# Fitting a helical minibinder to a ChrR-like cupin

The surface covered by this 71-residue minibinder consisted of loops rich in proline and glycine, flanked by strands bearing hydrophobic and charged side chains. It belonged to the target, a bacterial ChrR-like cupin domain-containing protein. All structures and binding outcomes here were computational estimates, and none was measured.

Target sequence: MSREFKFPESIAEWKPAPHLPPGVDEIILYRDENSGTYARILRIAPGFPGGEKPLKHDFDEVVYIAQGGAVDVLTKKPYPAGTFASFPAGLEHGPLAAPVGAIFLEFRHYRAKPQN

Starting binder sequence: MSDFEFIIKGYGNIEEIIKRVKKEKKLVEEILKEAKKQDPEEGKEDIAVLKFMLKEQKKLLKELKKMKKKQ

Predicted complex (target, then binder):
Amino acid sequence: MSREFKFPESIAEWKPAPHLPPGVDEIILYRDENSGTYARILRIAPGFPGGEKPLKHDFDEVVYIAQGGAVDVLTKKPYPAGTFASFPAGLEHGPLAAPVGAIFLEFRHYRAKPQN
Amino acid sequence: MSDFEFIIKGYGNIEEIIKRVKKEKKLVEEILKEAKKQDPEEGKEDIAVLKFMLKEQKKLLKELKKMKKKQ
Repeated sequence: MSREFKFPESIAEWKPAPHLPPGVDEIILYRDENSGTYARILRIAPGFPGGEKPLKHDFDEVVYIAQGGAVDVLTKKPYPAGTFASFPAGLEHGPLAAPVGAIFLEFRHYRAKPQN
Repeated sequence: MSDFEFIIKGYGNIEEIIKRVKKEKKLVEEILKEAKKQDPEEGKEDIAVLKFMLKEQKKLLKELKKMKKKQ
């Protein structure tokens, strides 16, 4: 593991984030193949509409808004850069629009890896 | 290099970005209007964030239209 700080673009090209609508790109920063835990940077284009249905997933997620901002489409609550959210496995949240675009730092964590 | 050129390369179509930003600007305007009507003191922090977003969207649309002329 390197001690150096790096730009995300130095380790990978931006690619469309899987399972998300157009307008969201990702670079994976770190992935642990054994646990499935990972971190990524999301690049969200200005005007990204979010979606119509809340999200729910089987992992814990922490999202930090590094740039831009977000609006929760269902609650109409705005969130500026510098804020974060923690979405435990099973919790409905979002969807999030990005009226001015956004850069998210996202961590995914699985509490216990299934045996078998 | 401009941050906007980076974002537009990600989508590949400047007209689509302008369209999406305009649509989201209308949504932000609607949310802001409603927040001011219900309880402007209780929603004070949200109102400030929404006003900031509108200011940035106006600036962004101005820059995007300039970039479209260069195409």

The binder's first two helices lay against the target loop around Pro46 and Gly47. Helix 3 crossed target Val71, Pro78, Pro99 and Val100, and formed a salt bridge to Lys77. Each variant added mutations to the working design, the best binder up to that point.

## Variant 1

The pair p.Val21Ala + p.Ile31Ser scored far below the starting design. In helix 2, Val21 had rested on target Pro46, whereas alanine only grazed Gly47. Ser31 still reached target Lys76, but binder Gln57 lost its hydrogen bond to the target backbone. Removing hydrophobic bulk may have unsettled the helices, and neither mutation was kept.

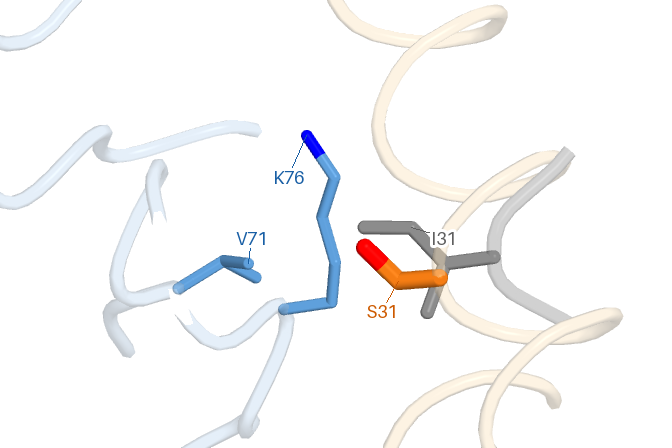
The p.Ile31Ser site, with the old side chain in gray, the new one in orange and target Val71 and Lys76 in blue. In every panel, a dashed line is a polar contact in that particular model; the discussion ignores those that don't recur across predictions.

## Variant 2

In helix 3, p.Leu50Phe + p.Gln57Ala + p.Leu60Ile was predicted to strengthen binding. Phe50 kept leucine's contact with target Pro78 and extended to Val71, while Ile60 added target Val100 to the existing Pro46 contact. Ala57 gave up the hydrogen bond to the backbone of target Pro99. Broader nonpolar packing plausibly outweighed that loss, although no single mutation could be credited. All three entered the working design.

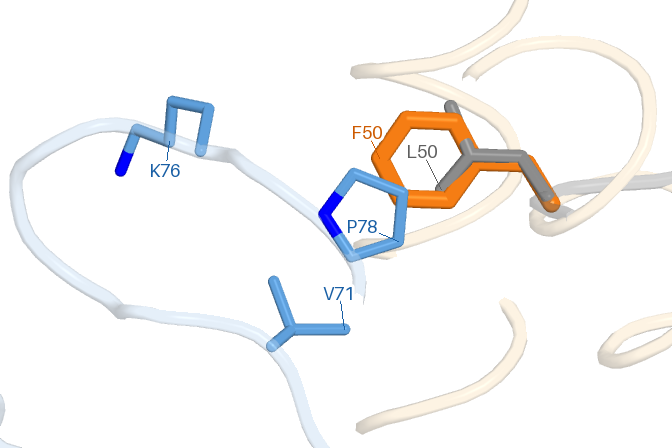
Binder p.Leu50Phe beside target Val71, Lys76 and Pro78.

## Variant 3

The calculation strongly disfavored p.Ile7Trp + p.Phe50Trp + p.Met53Val. The original residues had covered target Pro46, Pro78 and the strand from Gly69 to Val71. The variant could not be placed reliably on the target, so crowding by the bulky tryptophans remained only a guess.

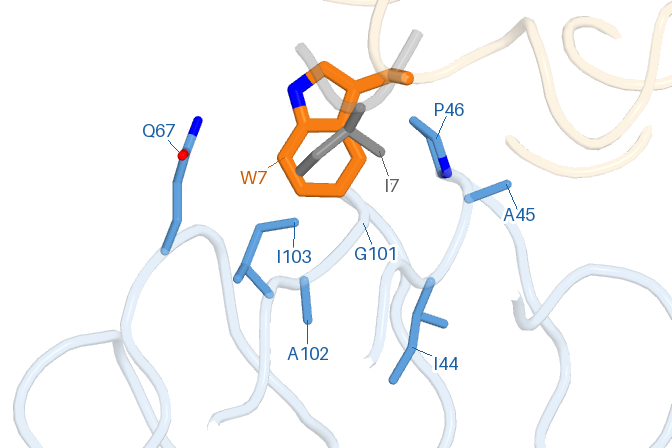
Binder p.Ile7Trp with target residues including Ala45, Pro46 and Gln67.

## Variant 4

The combination p.Val21Ile + p.Asp46Glu scored below the working design. Ile21 still met target Pro46, and Glu46 preserved the salt bridge to target Lys77, but binder Ile60 lost touch with Pro46. Each mutation added just one carbon, perhaps enough to shift a closely fitted interface.

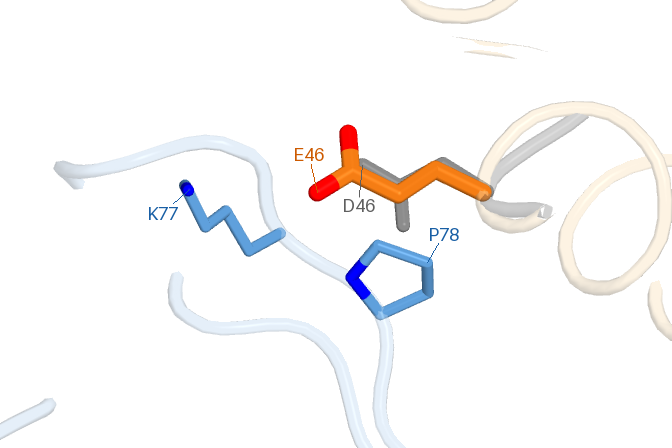
Binder p.Asp46Glu next to target Lys77 and Pro78.

## Variant 5

Introducing p.Tyr11Lys + p.Arg20His + p.Glu24Lys was predicted to weaken binding greatly. Tyr11 had hydrogen-bonded to the target backbone at Gly23 and Arg43. Lysine instead formed a salt bridge with target Asp25, but lay close to the positive charge of Arg43. Binder positions 20 and 24 kept their contacts, making that repulsion a plausible, though unisolated, cause.

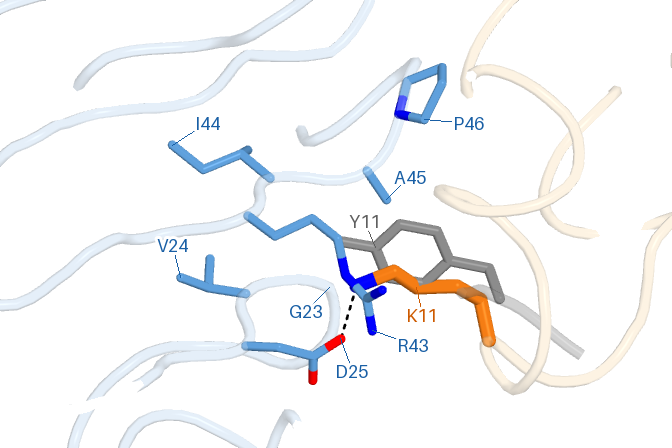
Binder p.Tyr11Lys among target Gly23, Asp25, Arg43 and Ala45.

## Variant 6

With p.Val21Ile + p.Asp46Met + p.Glu56Tyr, the binder scored far below the working design. The replaced residues had contacted target Pro46, Lys77, Pro78 and Val100. Uncharged methionine could not sustain the Lys77 salt bridge, but the modelled complex was too uncertain to reveal the new contacts.

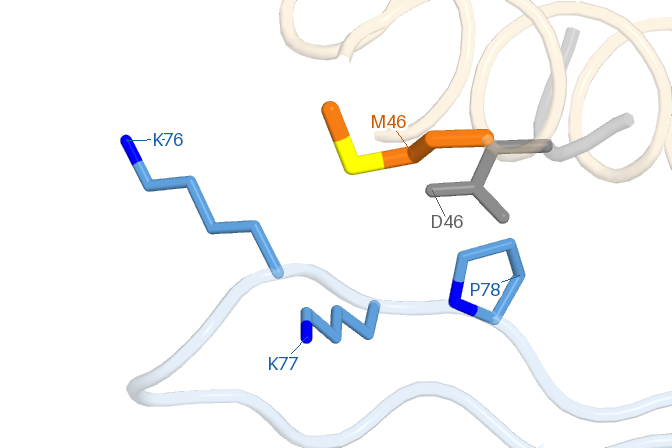
Binder p.Asp46Met with target Lys76, Lys77 and Pro78.

## Variant 7

The set p.Arg20Gln + p.Glu24Val + p.Asp46Asn was disfavored by the calculation. Gln20 and Val24 retained the contacts around target Gly47. Asn46 stayed against target Pro78 but lost the salt bridge to Lys77. Because asparagine is about the size of aspartate, this suggested a role for the charge, although the other mutations also removed charges.

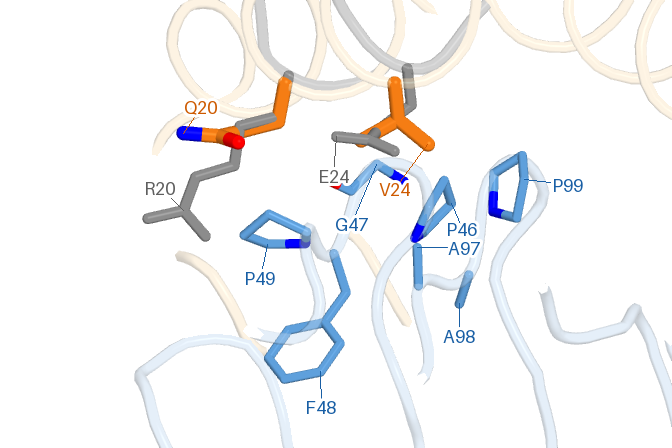
Binder p.Glu24Val and p.Arg20Gln near target Gly47, Pro49 and Pro99.

## Variant 8

Predicted binding was essentially unchanged by p.Gly10Glu + p.Tyr11Ser + p.Ile31Val. Ser11 lost tyrosine's packing and backbone hydrogen bonds, Glu10 only brushed target Arg43, and Val31 stayed on target Lys76. Tyr11 may have mattered less than its contacts suggested, unless the other changes compensated. The working design was retained.

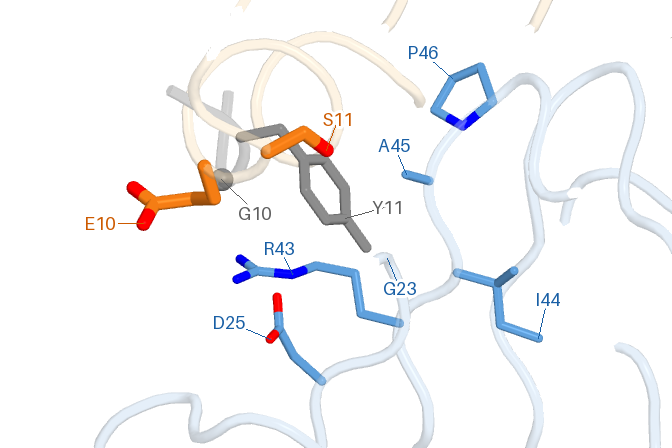
Binder p.Tyr11Ser and p.Gly10Glu near target Gly23, Asp25 and Arg43.

## Variant 9

In helix 2, p.Val21Asn + p.Glu24Ile + p.Ile31Val was heavily disfavored by the calculation. Asn21 exchanged packing on target Pro46 for hydrogen bonds to the backbone of Pro46 and Gly47, while binder Ile24 and Val31 kept the earlier contacts. A polar group must shed water to enter an interface, and the new bonds may not have repaid that cost.

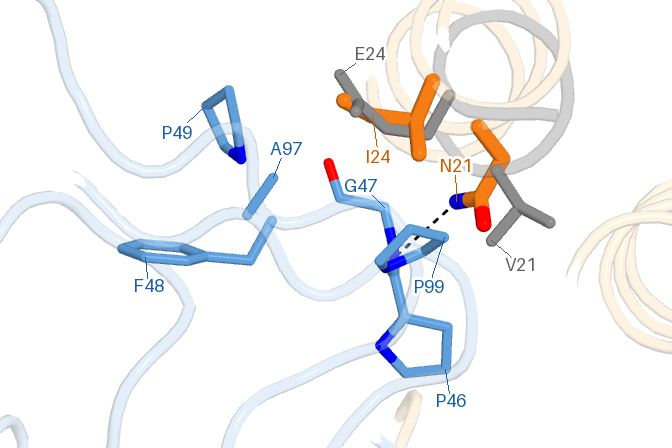
Binder p.Glu24Ile and p.Val21Asn beside target Pro46, Gly47, Pro49 and Pro99.

## Variant 10

The mutations p.Phe6Gly + p.Ile7Ala + p.Arg20Met scored about level with the working design and were not kept. Gly6 lost the ring that had met target Trp14 and Arg43, position 7 moved from target Pro46 to Arg43 and Ala45, and Met20 remained on target Gly47. New contacts from binder Asp3 and Phe4 may have offset the losses.

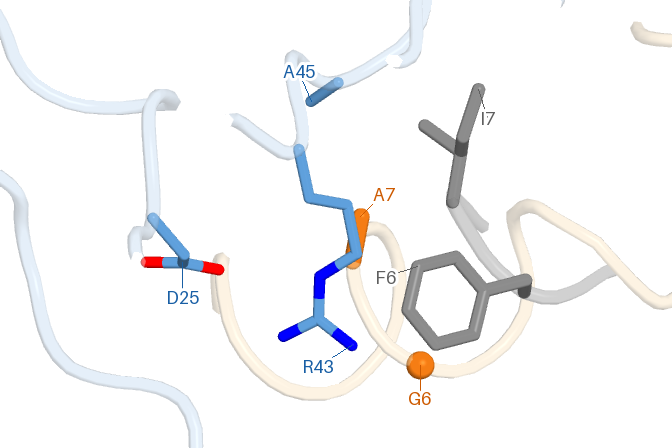
Binder p.Ile7Ala and p.Phe6Gly near target Asp25, Arg43 and Ala45, with the old binder superimposed on the new pose.

## Variant 11

Together, p.Phe6Tyr + p.Glu24Trp were predicted to weaken binding. Tyr6 held onto target Arg43 but not Trp14, and Trp24 traded target Pro49 for Ala97. Binder Val28, Ile31 and Phe50 lost their respective contacts with target Pro99, Lys76 and Val71, suggesting that the large indole ring displaced neighboring parts of the interface.

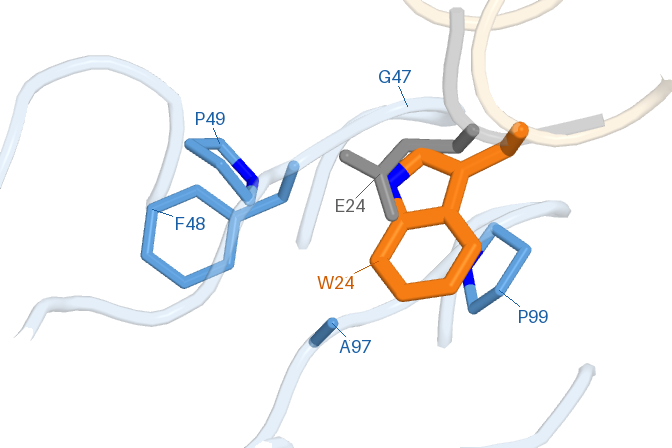
Binder p.Glu24Trp with target Gly47, Pro49, Ala97 and Pro99.

## Variant 12

The variant p.Phe6Asp + p.Val28Trp + p.Asp46Ile scored far below the working design. It removed an aromatic contact with target Trp14 and Arg43, enlarged the residue facing target Pro99, and eliminated the charge paired with target Lys77. No dependable bound arrangement emerged to show which change mattered.

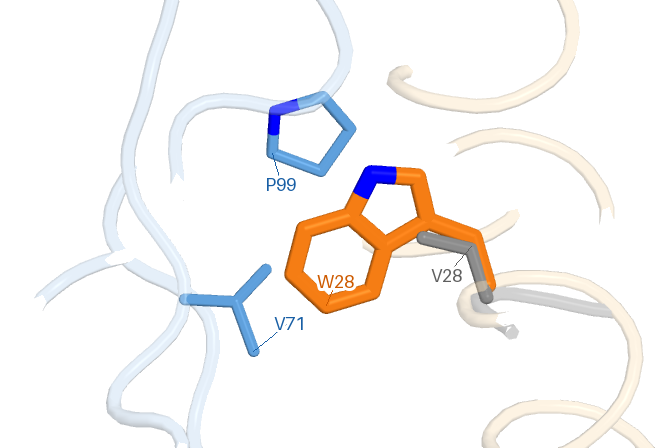
Binder p.Val28Trp near target Val71 and Pro99, with the variant superimposed on the earlier design's pose.

## Variant 13

The calculation was largely indifferent to p.Phe4Met + p.Ile8Ser + p.Glu24Lys, which was not carried forward. Binder positions 4 and 8 had no persistent target contact before or after. Lys24 lay against target Gly47, Pro49 and Pro99 as glutamate had, suggesting that this patch did not require a negative charge.

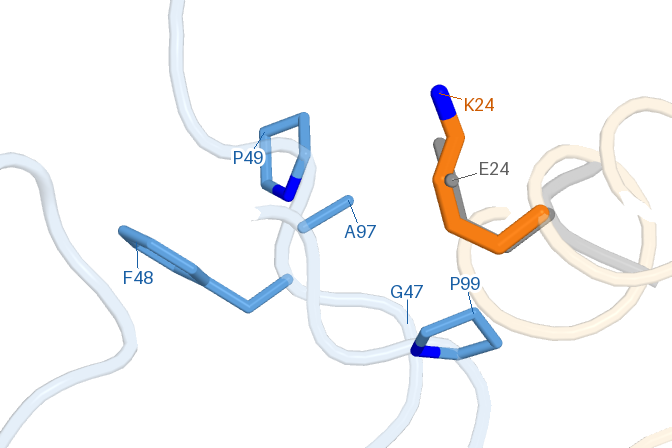
Binder p.Glu24Lys beside target Gly47, Pro49 and Pro99.

## Variant 14

The pair p.Ile7Ala + p.Met53Phe scored above the working design and replaced it. Phe53 covered target Gly69, Ala70 and Val71, as methionine had, and also reached Pro78 and Val100. Ala7 largely withdrew from target Pro46, whose backbone gained a hydrogen bond from binder Tyr11, while binder Phe6 picked up target Ile44 and Ala45. A flat ring probably suited the nonpolar strand surface, though the adjustment of helix 1 may also have helped.

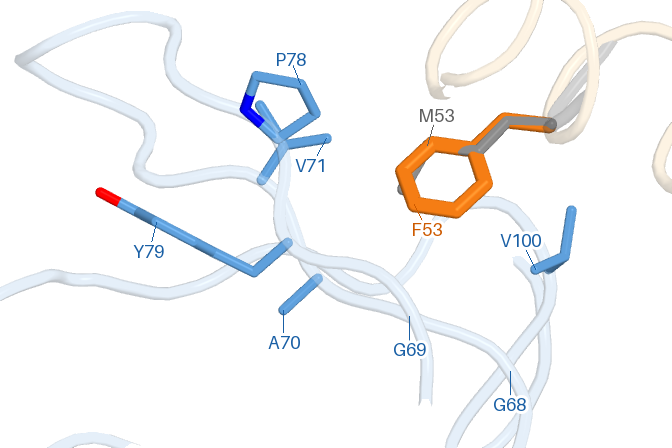
Binder p.Met53Phe with target Gly69, Ala70, Val71, Pro78 and Val100.

## Variant 15

Weaker binding was predicted for p.Ala7Val + p.Ile17Trp + p.Glu24Leu. Val7 met target Arg43 and Ala45, and Leu24 swapped target Pro49 for Ala97. Where Ile17 had only skimmed target Pro46, tryptophan spread over Gly23 and the loop from Ala45 to Phe48. Binder Tyr11 changed partners, losing its bond to target Pro46 but gaining others. The contacts did not clearly explain the decline.

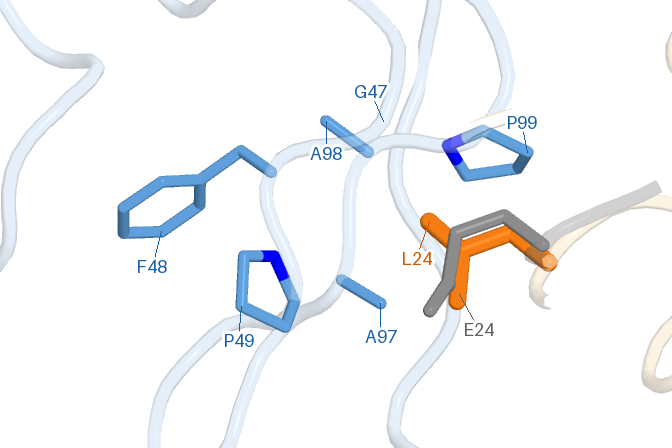
Binder p.Glu24Leu near target Gly47, Pro49, Ala97 and Pro99.

## Variant 16

In helix 3, p.Asp46Met + p.Ala57Trp + p.Ile60Leu was predicted to weaken binding sharply. The mutations removed the partner of target Lys77 and reshaped the positions beside target Val100. Tryptophan may have been too large there, but without a reliable model of the complex this remained speculation.

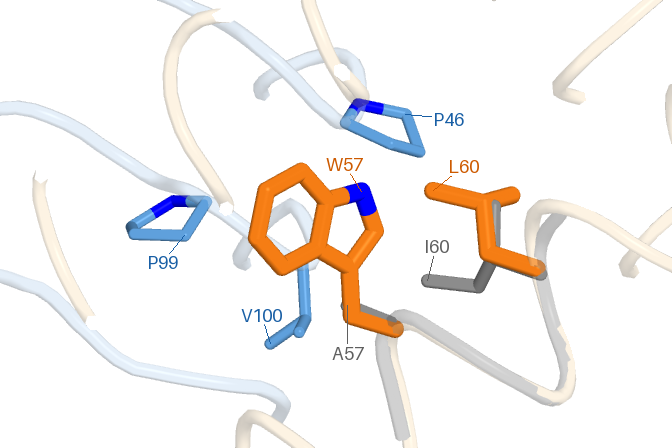
Binder p.Ile60Leu and p.Ala57Trp near target Pro46, Pro99 and Val100, with the variant overlaid on the earlier design's pose.

## Variant 17

The calculation favored p.Phe6Pro + p.Ile17Leu + p.Arg20His, and all three were kept. Leu17 settled against target Pro46, which isoleucine had scarcely reached. His20 preserved arginine's packing on target Gly47 and added a hydrogen bond to its backbone, which glycine leaves accessible. Pro6 retained target Arg43 but gave up Ile44 and Ala45. A closer fit of helix 2 to the loop was a plausible explanation for the joint gain.

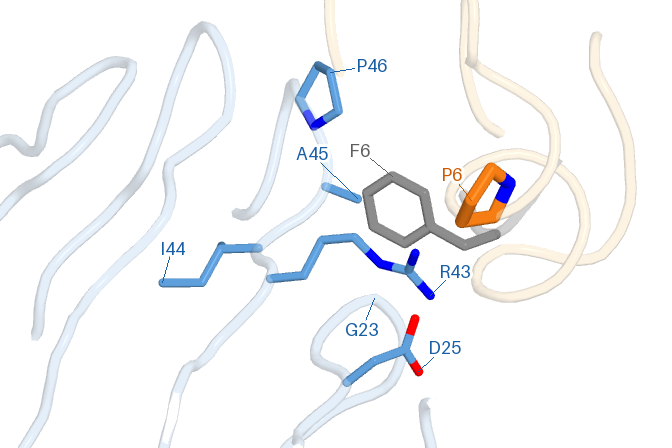
Binder p.Phe6Pro with target residues including Arg43, Ile44 and Ala45.

## The resulting design

Variant 17 was the best overall and scored far above the start, with a confidently predicted interface. It carried p.Phe6Pro + p.Ile7Ala + p.Ile17Leu + p.Arg20His + p.Leu50Phe + p.Met53Phe + p.Gln57Ala + p.Leu60Ile.

Final binder sequence: MSDFEPAIKGYGNIEELIKHVKKEKKLVEEILKEAKKQDPEEGKEDIAVFKFFLKEAKKILKELKKMKKKQ

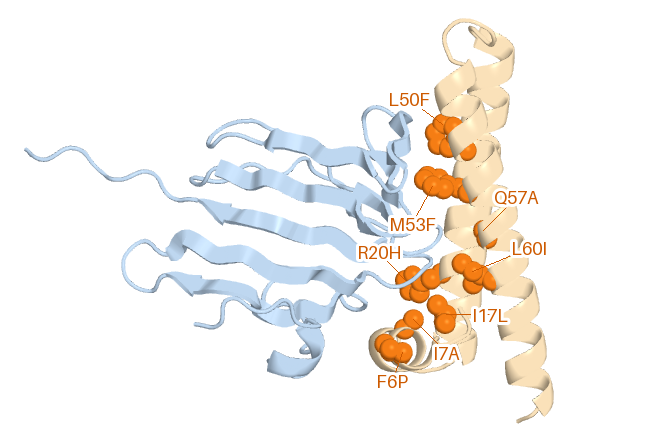
The whole final complex, with the target in pale blue, the binder in pale orange and side chains that differ from the start as orange spheres.

## What this target wants from a binder

The predictions favored nonpolar coverage from helix 3, with phenylalanines at binder positions 50 and 53 around target Val71, and Ile60 against target Pro46 and Val100, alongside a small Ala57. In helix 2, they favored aliphatic Leu17 and Val21 on target Pro46, with His20 bonding to the backbone of target Gly47. Binder Asp46 supplied a short acidic partner for target Lys77. Helix 1 appeared more tolerant, accepting smaller residues at positions 6, 7 and 11.

Every variant that replaced binder Val21 or Asp46 was disfavored, as was every one that introduced tryptophan. Since mutations always came in groups, these patterns remained inferences. The predictions favored leaving those two positions alone and avoiding both oversized side chains and a positive charge beside target Arg43.